A single tyrosine on a helix of the target touched all three binding loops of the starting nanobody. That target was an EexN family lipoprotein from Flavobacteriales. Every structure and every effect on binding described here came from prediction, with no laboratory test behind it.

The target sequence was: MKFKLFSIFALAIFATSSCSDPDAWDDEKKQVLIDKCDTEIYDCDCYVKTTVEAFPKAQDYNKTLENESANADAVEAYYQKLDGCMTE

The nanobody started as: QVQLVESGGGLVQAGGSLRLSCVVSGSISKYKIMGWYRQAPGKQRELVAAITSLGATRYVDSVKGRFTISKDNAKKTVYLQMNSLKPEDTADYFCNLANMRDFNETVWGQGTQVTVSS

The two are predicted to dock like this:
């Protein structure tokens, strides 16, 4: 008789953290950022993390960057943070 | 629309210097990254150096300490200063503009040839 006891509590914790906002960054939206990133210039994991932190909702990322002149301070701050993701 | 014209290539002896220029015409507002790439015969095109609109730079290891990328925003011009040139730097050099939000959206120049003789 083979008995393996695995902790189910860690899995349940991850399951309860699922997104409740359809505009939140999901894996598909994050993959789009990765596909648009140049690995010769950036650490693309840093690029994605920086983007999600700067724009907690994916809709805000698109709205802000589609009108950079109206959002100049936010856009410049974001680009300054992205410069920190350039590879050496 | 947006056009890139490279100049400053030529024949130079090893140890010499060249300065490449890339003049940009047209609307560049969405292109926040400017770069130089090179392609030697029989090889893939490779990054040489990049500069962001805010002035951050990236160099490949083989050119660090020898090449310097810079820009003049008023002239809409990107430069590559190449010092201590080696025969292995022989290549076609291309200017590039990239959209920081989508690197699939790029503009290329036609290139300028650099030949380094030993």
């Amino acid at each position: 008789m083979k008995f393996k006891l695995f902790s189910i509590f860690a899995l349940a914790i991850f399951a309860t953290s699922s997104c409740s906002d359809p505009d939140a960054w999901d894996d598909e939206k994050k993959q789009v950022l990765i596909d648009k990133c140049d690995t010769e210039i950036y650490d693309c994991d840093c690029y994605v993390k920086t983007t999600v932190e700067a724009f907690p909702k994916a809709q805000d990322y698109n709205k802000t960057l589609e009108n950079e002149s109206a959002n100049a301070d936010a856009v410049e701050a974001y680009y300054q943070k992205l410069d920190g993701c350039m590879t050496e | 629309q947006v056009q890139l014209v490279e100049s400053g290539g030529g024949l130079v002896q090893a140890g010499g210097s060249l300065r490449l220029s890339c003049v940009v015409s047209g609307s560049i507002s969405k292109y926040k990254i400017m770069g130089w790439y090179r392609q030697a015969p029989g090889k893939q095109r490779e990054l040489v150096a990049a500069i962001t609109s805010l002035g951050a730079t990236r160099y490949v290891d083989s050119v660090k300490g020898r090449f310097t990328i810079s820009k003049d925003n008023a002239k809409k011009t990107v430069y590559l200063q190449m010092n201590s040139l080696k025969p292995e730097d022989t290549a076609d050099y291309f200017c590039n503009l990239a959209n920081m939000r989508d690197f699939n959206e790029t503009v290329w120049g036609q290139g300028t040839q650099v030949t380094v003789s030993s």

Numbering runs sequentially along each chain, without an antibody scheme. Our tyrosine was the target's Tyr79, met by the binder's Lys32 in CDR1, Leu54 in CDR2 and Met100 in CDR3. Every mutation was made in the binder, on the current lead, meaning the best design up to that point.

## Positions 58 and 106

We began with arginine 58 to threonine in CDR2 and threonine 106 to glutamine in CDR3. Arg58 hydrogen-bonded to the target's Thr87 and Glu40 backbone, while Thr106 had no lasting contact.

Versus the starting design, this variant was predicted to bind better, and it became the current lead. Thr58 packed against Ile41 and Met86 and bonded to Thr87, backbone included. Its methyl and hydroxyl probably suited this partly greasy, partly polar patch, though Gln106, still out of contact, could have contributed.

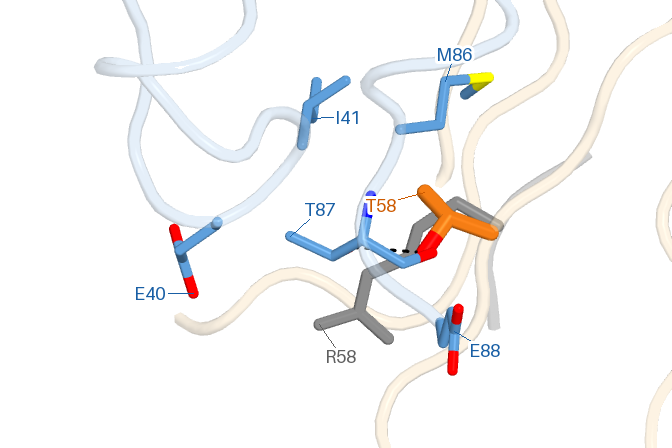
Arginine 58 to threonine near the target's Ile41, Met86 and Thr87, with the old side chain gray, the new one orange and target residues blue. Here and below, any dashes link polar atoms that lie close in one sampled model; the text goes by what most predictions agree on, which may be fewer bonds.

## Positions 54 and 59

Next came leucine 54 to isoleucine with tyrosine 59 to glycine, both in CDR2. Leu54 lay against the target's Glu76, Tyr79 and Gln80, and Tyr59 grazed Glu88.

With these mutations, the target was expected to find the binder a looser partner. Ile54 shifted to Gln80 and Asp83, and the binder's Ala50 and Thr52 lost packing. Either isoleucine's branching or glycine's flexibility may have unsettled the loop.

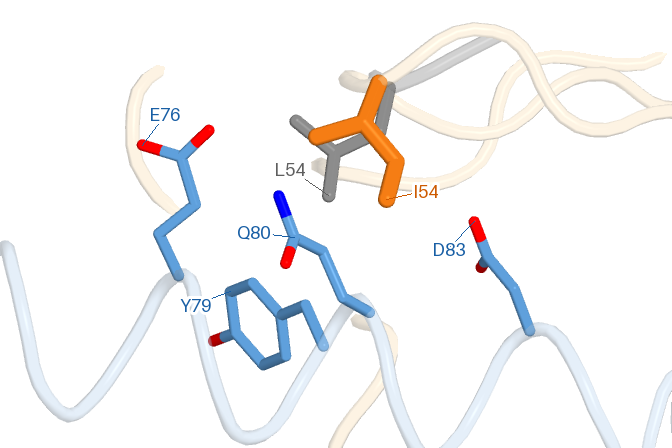
Leucine 54 to isoleucine beside the target's Glu76, Tyr79, Gln80 and Asp83.

## Position 33

In CDR1, isoleucine 33 to valine shortened a side chain that only brushed the target's Ile41 and Tyr42.

Valine seemed to enhance predicted affinity, and it was carried forward. Its own contacts stayed faint, but the binder's Arg101 gained packing and a hydrogen bond with Tyr79, while Lys32 lost its salt bridge to Glu68. Perhaps the smaller residue let the loops settle differently.

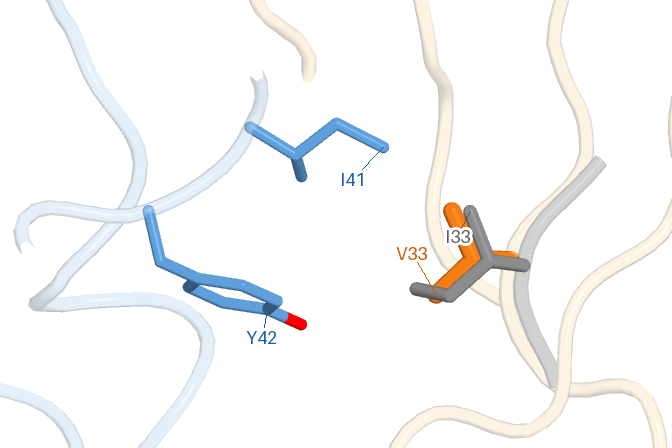
Isoleucine 33 to valine near the target's Ile41 and Tyr42.

## Positions 101 and 103

In CDR3, arginine 101 to tyrosine accompanied phenylalanine 103 to methionine. Arg101 touched the target's Leu65 and Tyr79 and formed a salt bridge with Glu68. Phe103 lay across Lys36, Cys37, Asp38, Ile41 and Tyr42.

Relative to the current lead, the pair weakened the modelled association. Tyr101 kept the same neighbors, with a hydrogen bond replacing the salt bridge. Met103 gave up packing on Lys36 and Ile41 but reached Tyr47. A stiff ring may have fitted position 101 poorly, though this variant alone could not show that.

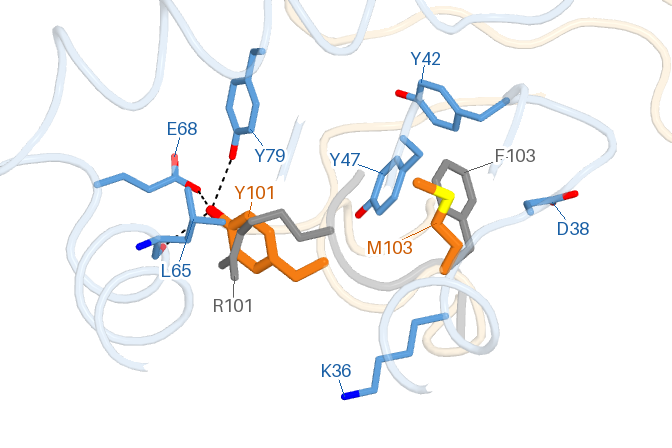
Arginine 101 to tyrosine and phenylalanine 103 to methionine among the target's Lys36, Tyr42, Glu68 and Tyr79.

## Positions 54 and 58

Leucine 54 to lysine came with threonine 58 to isoleucine. Leu54 rested on the target helix bearing Tyr79, and Thr58 hydrogen-bonded to Thr87.

On assessment, the variant was predicted to underperform the current lead badly, and no reliable complex emerged. Losing the threonine hydroxyl or pressing a charge against the helix could each have been responsible.

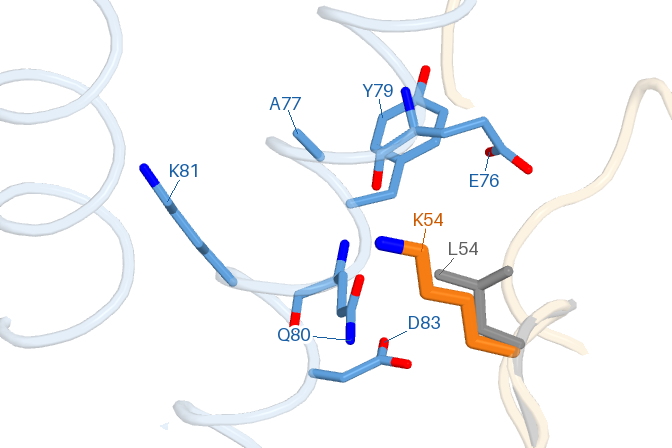
Leucine 54 to lysine, overlaid on the earlier pose near the target's Glu76, Tyr79 and Gln80.

## Positions 54 and 58 again

At the same sites, facing the target's Tyr79 and Thr87, we had leucine 54 to tyrosine and threonine 58 to arginine.

Versus the current lead, this variant bound worse in the model. Tyr54 kept leucine's partners. Arg58 regained the Glu40 backbone but lacked threonine's packing on Ile41 and Met86, a plausible cost that could not be separated from tyrosine's effect.

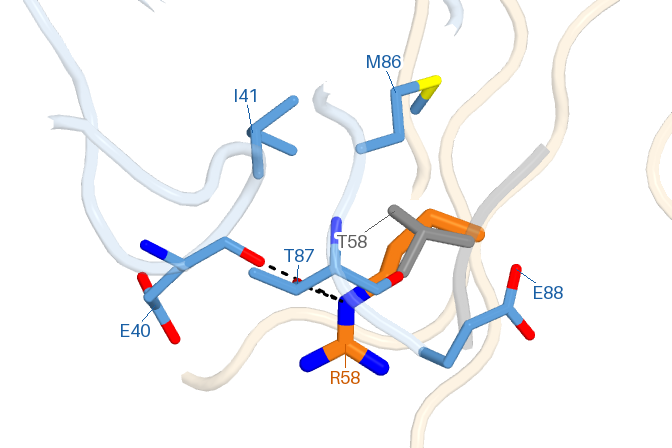
Threonine 58 to arginine near the target's Glu40, Ile41, Met86 and Thr87.

## Positions 32 and 58

Lysine 32 to serine was paired with threonine 58 to asparagine. Lys32 leaned on the target's Tyr79, and Thr58 met Ile41, Met86 and Thr87.

So mutated, the binder was expected to be a far looser partner. Ser32 still touched Tyr79, and Asn58 bonded to Thr87 but no longer packed on Ile41 or Met86. That loss may have mattered, as may removing a positive charge facing an acidic target.

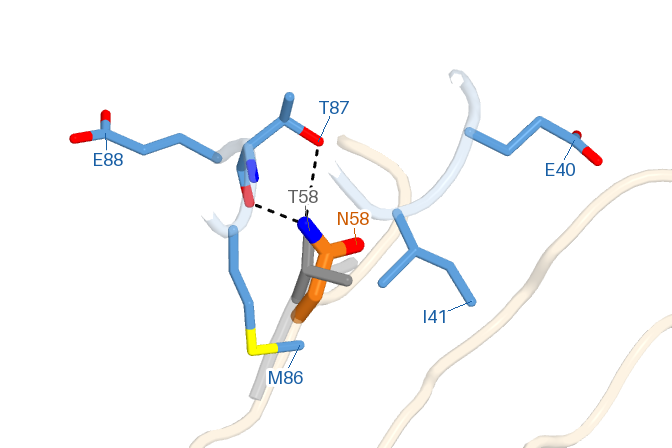
Threonine 58 to asparagine near the target's Ile41, Met86 and Thr87.

## Position 50

Alanine 50 to tryptophan replaced a CDR2 methyl group resting against the target's Ile41.

Tryptophan appeared to diminish predicted affinity sharply, and the binder could not be placed with confidence. There was probably no room for so large a ring.

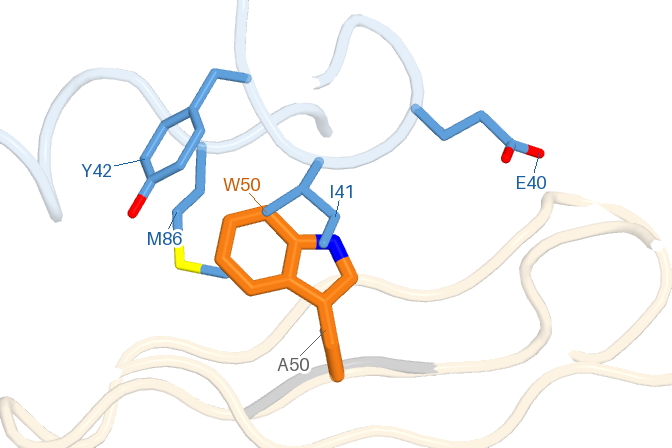
Alanine 50 to tryptophan, overlaid on the earlier pose near the target's Ile41, Tyr42 and Met86.

## Position 105

Glutamate 105 to aspartate shortened a CDR3 residue that had no persistent contact with the target.

Relative to the current lead, it greatly weakened the computed association. Asp105 made no lasting contact either, so the contacts offered no explanation. An effect on loop shape was one possibility.

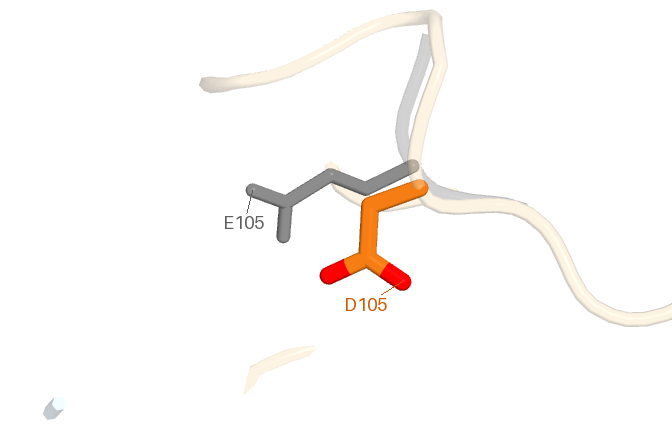
Glutamate 105 to aspartate, with the old binder overlaid on the new pose and no target residue close enough to draw.

## Back to position 33

Valine 33 to threonine put a hydroxyl in place of a methyl at the fringe of the target's Ile41 and Tyr42.

This variant was predicted to underperform the current lead. The light contacts were unchanged and the two side chains are similar in shape, so added polarity in a greasy spot was the likely cause.

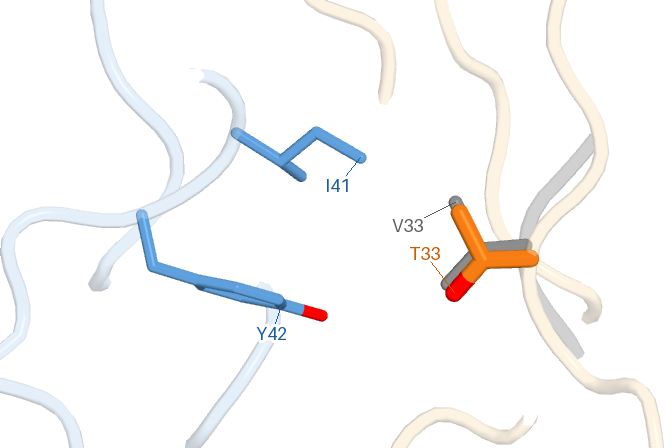
Valine 33 to threonine near the target's Ile41 and Tyr42.

## Position 102

Aspartate 102 to glutamate lengthened a CDR3 side chain that lay against the target's Lys36.

Versus the current lead, predicted binding was far worse, with no trustworthy structure for the complex. Since the charge was preserved, the position probably depended on aspartate's particular geometry.

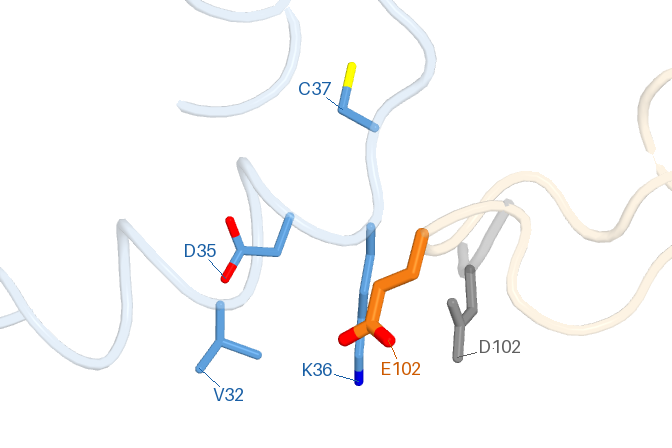
Aspartate 102 to glutamate, overlaid on the earlier pose near the target's Asp35 and Lys36.

## Positions 54 and 103

Leucine 54 to glycine came with phenylalanine 103 to methionine. The old residues covered the target's helix around Tyr79 and its surface from Lys36 to Tyr42, respectively.

The target was expected to find this an essentially unchanged partner, so the current lead stood. Gly54 merely skimmed Asp83, while Met103 packed on Asp38 and Tyr42 and kept the backbone hydrogen bond to Lys36. Leucine's packing looked dispensable, unless methionine was compensating.

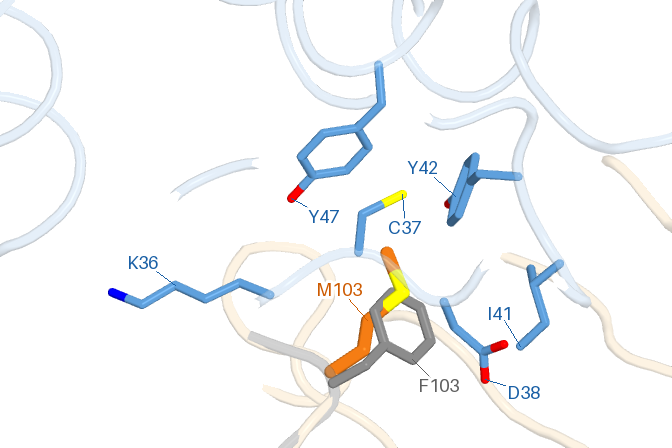
Phenylalanine 103 to methionine near the target's Lys36, Asp38 and Tyr42.

## Position 103 alone

Then phenylalanine 103 to methionine was tried by itself, removing the ring from the target's Lys36, Cys37, Asp38, Ile41 and Tyr42.

It seemed to leave predicted affinity intact, and was not adopted. The backbone bond to Lys36 and packing on Asp38 and Tyr42 apparently sufficed. In hindsight, that suggested Gly54 was tolerated and Tyr101 had been the liability in its pair.

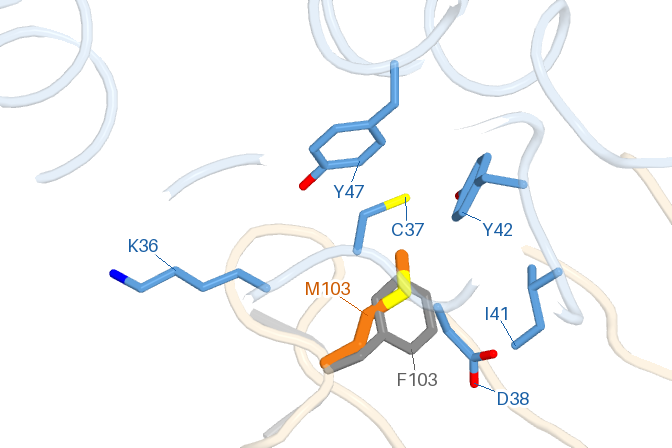
Phenylalanine 103 to methionine, as a single mutation, near the target's Lys36, Asp38, Ile41 and Tyr42.

## Back to position 50

Alanine 50 to isoleucine brought a branched hydrocarbon to where alanine met the target's Ile41.

Relative to the current lead, the modelled association was much weaker, and no dependable arrangement was found. Together with tryptophan, this implied a space too tight for bulk, even hydrophobic bulk.

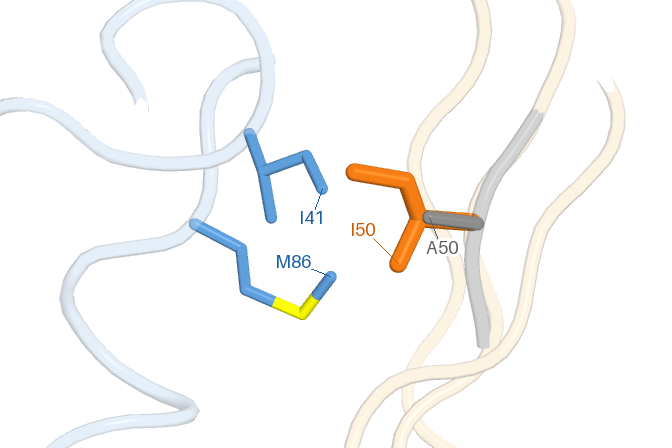
Alanine 50 to isoleucine, overlaid on the earlier pose near the target's Ile41 and Met86.

## Position 59

Tyrosine 59 to histidine exchanged a ring that scarcely reached the target's Glu88.

The variant was predicted to perform like the current lead, which stayed in place. His59 was just as peripheral, which probably explained the tolerance.

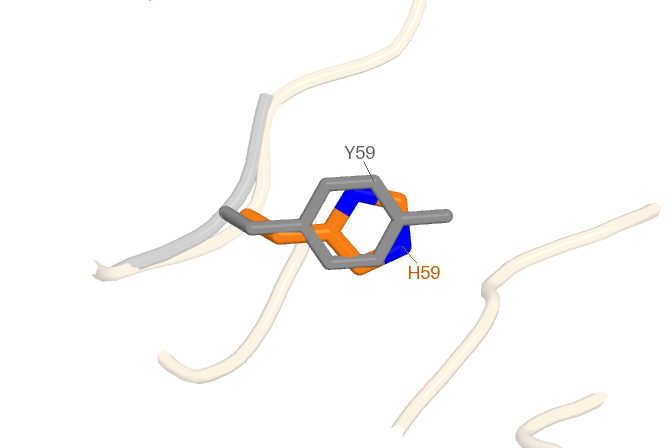
Tyrosine 59 to histidine, with no target residue close enough to draw.

## Position 101

Arginine 101 to methionine removed a salt bridge to the target's Glu68 and hydrogen bonds to Tyr79 and the Leu65 backbone.

Versus the current lead, it bound about equally well in the model and was not kept. Met101 nestled among Tyr61, Leu65, Tyr78 and Tyr79. Hydrophobic packing by another long, flexible side chain seemingly made up for the polar bonds.

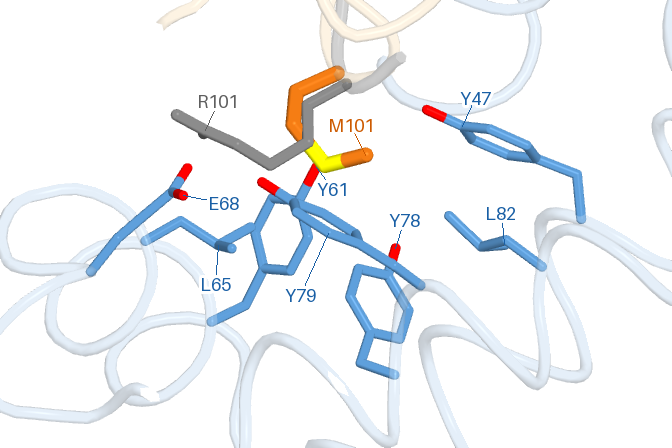
Arginine 101 to methionine among the target's Tyr61, Leu65, Glu68, Tyr78 and Tyr79.

## Positions 99 and 100

In CDR3, asparagine 99 to aspartate joined methionine 100 to alanine. Asn99 had no regular target contact, while Met100 packed against Tyr79 and Leu82 and bonded through its backbone to Tyr47.

With both in place, the binder was expected to be a tighter partner, and it became the current lead. Asp99 stayed out of contact, and Ala100 kept only the backbone bond. The binder's Lys32 recovered its Glu68 salt bridge and Arg101 engaged Tyr61, although Ala50 and Thr58 slipped off Ile41. The loop may have reseated, but neither mutation could be credited alone.

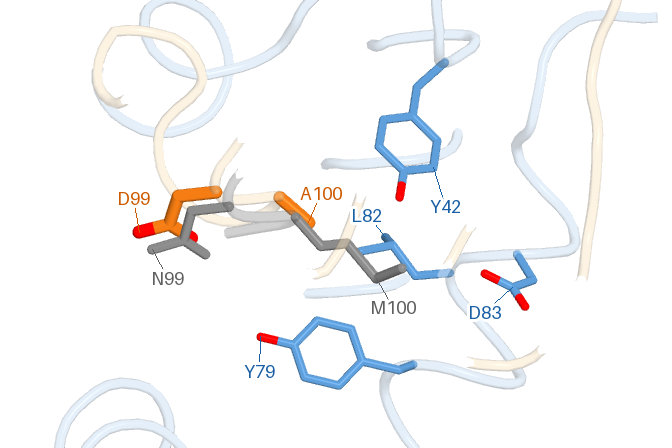
Methionine 100 to alanine and asparagine 99 to aspartate near the target's Tyr42, Tyr79 and Leu82.

## Positions 52 and 54

In CDR2, threonine 52 to asparagine came with leucine 54 to isoleucine. Thr52 bonded to the target's Asp83 and packed on it and Met86, while Leu54 touched Glu76, Tyr79 and Gln80.

The pair appeared to diminish predicted affinity. Asn52 bonded to Tyr42 and the Asp83 backbone, and Ile54 packed only on Asp83. The binder's Lys32 traded Glu68 for Glu76, and Thr58 lost a bond to Thr87. The binder had probably shifted, with either mutation a possible cause.

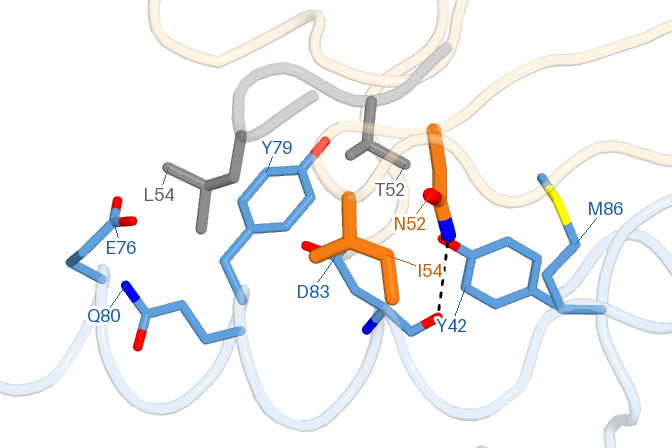
Threonine 52 to asparagine and leucine 54 to isoleucine near the target's Tyr42, Tyr79, Asp83 and Met86.

## Back to position 102

Aspartate 102 to serine took away the carboxylate beside the target's Lys36.

Relative to the current lead, this markedly weakened the computed association. Ser102 only grazed Lys36 and Tyr47, and the binder's Phe103 lost its backbone bond to Lys36, as did Arg101 its bond to Tyr61. Given the glutamate result, aspartate's length and charge together probably held this loop in place.

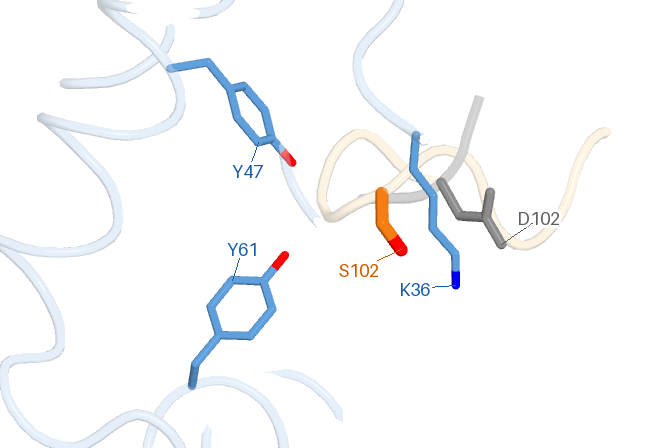
Aspartate 102 to serine near the target's Lys36, Tyr47 and Tyr61.

## What the predictions favored

The best design carried Val33, Thr58, Asp99, Ala100 and Gln106. It was predicted to bind far better than the start, with a confidently modelled interface.

Its sequence was: QVQLVESGGGLVQAGGSLRLSCVVSGSISKYKVMGWYRQAPGKQRELVAAITSLGATTYVDSVKGRFTISKDNAKKTVYLQMNSLKPEDTADYFCNLADARDFNEQVWGQGTQVTVSS

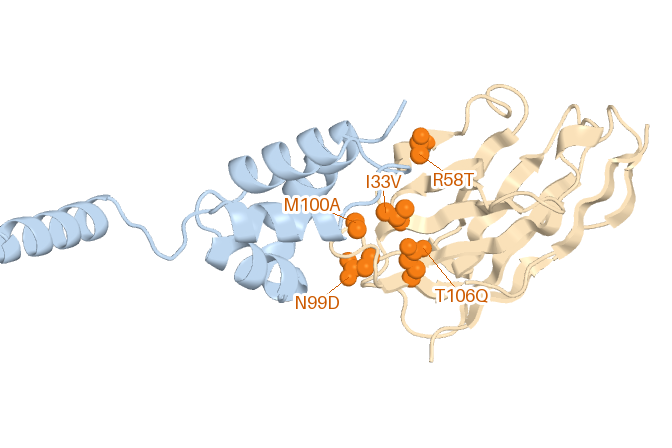
The final complex, with the target pale blue, the binder pale orange and side chains that differ from the start as orange spheres.

In CDR3, the predictions favored aspartate at 102 against the target's Lys36, followed by phenylalanine or methionine at 103 covering Asp38 and Tyr42. Position 101 took a long, flexible arginine or methionine beside Leu65. Asp99 and Ala100 were favored as a pair, with the latter's backbone bonded to Tyr47.

In CDR1, the models preferred a small, nonpolar valine at 33, and the best design kept Lys32 against the target's Glu68 and Tyr79. In CDR2, they favored a small alanine at 50. Threonines at 52 and 58 combined packing on Met86 with hydrogen bonds to Asp83 and Thr87, though neither position was tested alone. Leucine served at 54 but appeared dispensable, and 59 accepted histidine.

The predictions argued against bulk at 50, polarity at 33, glutamate or serine at 102, probably tyrosine at 101, and shortening Glu105, even though it made no steady contact with the target.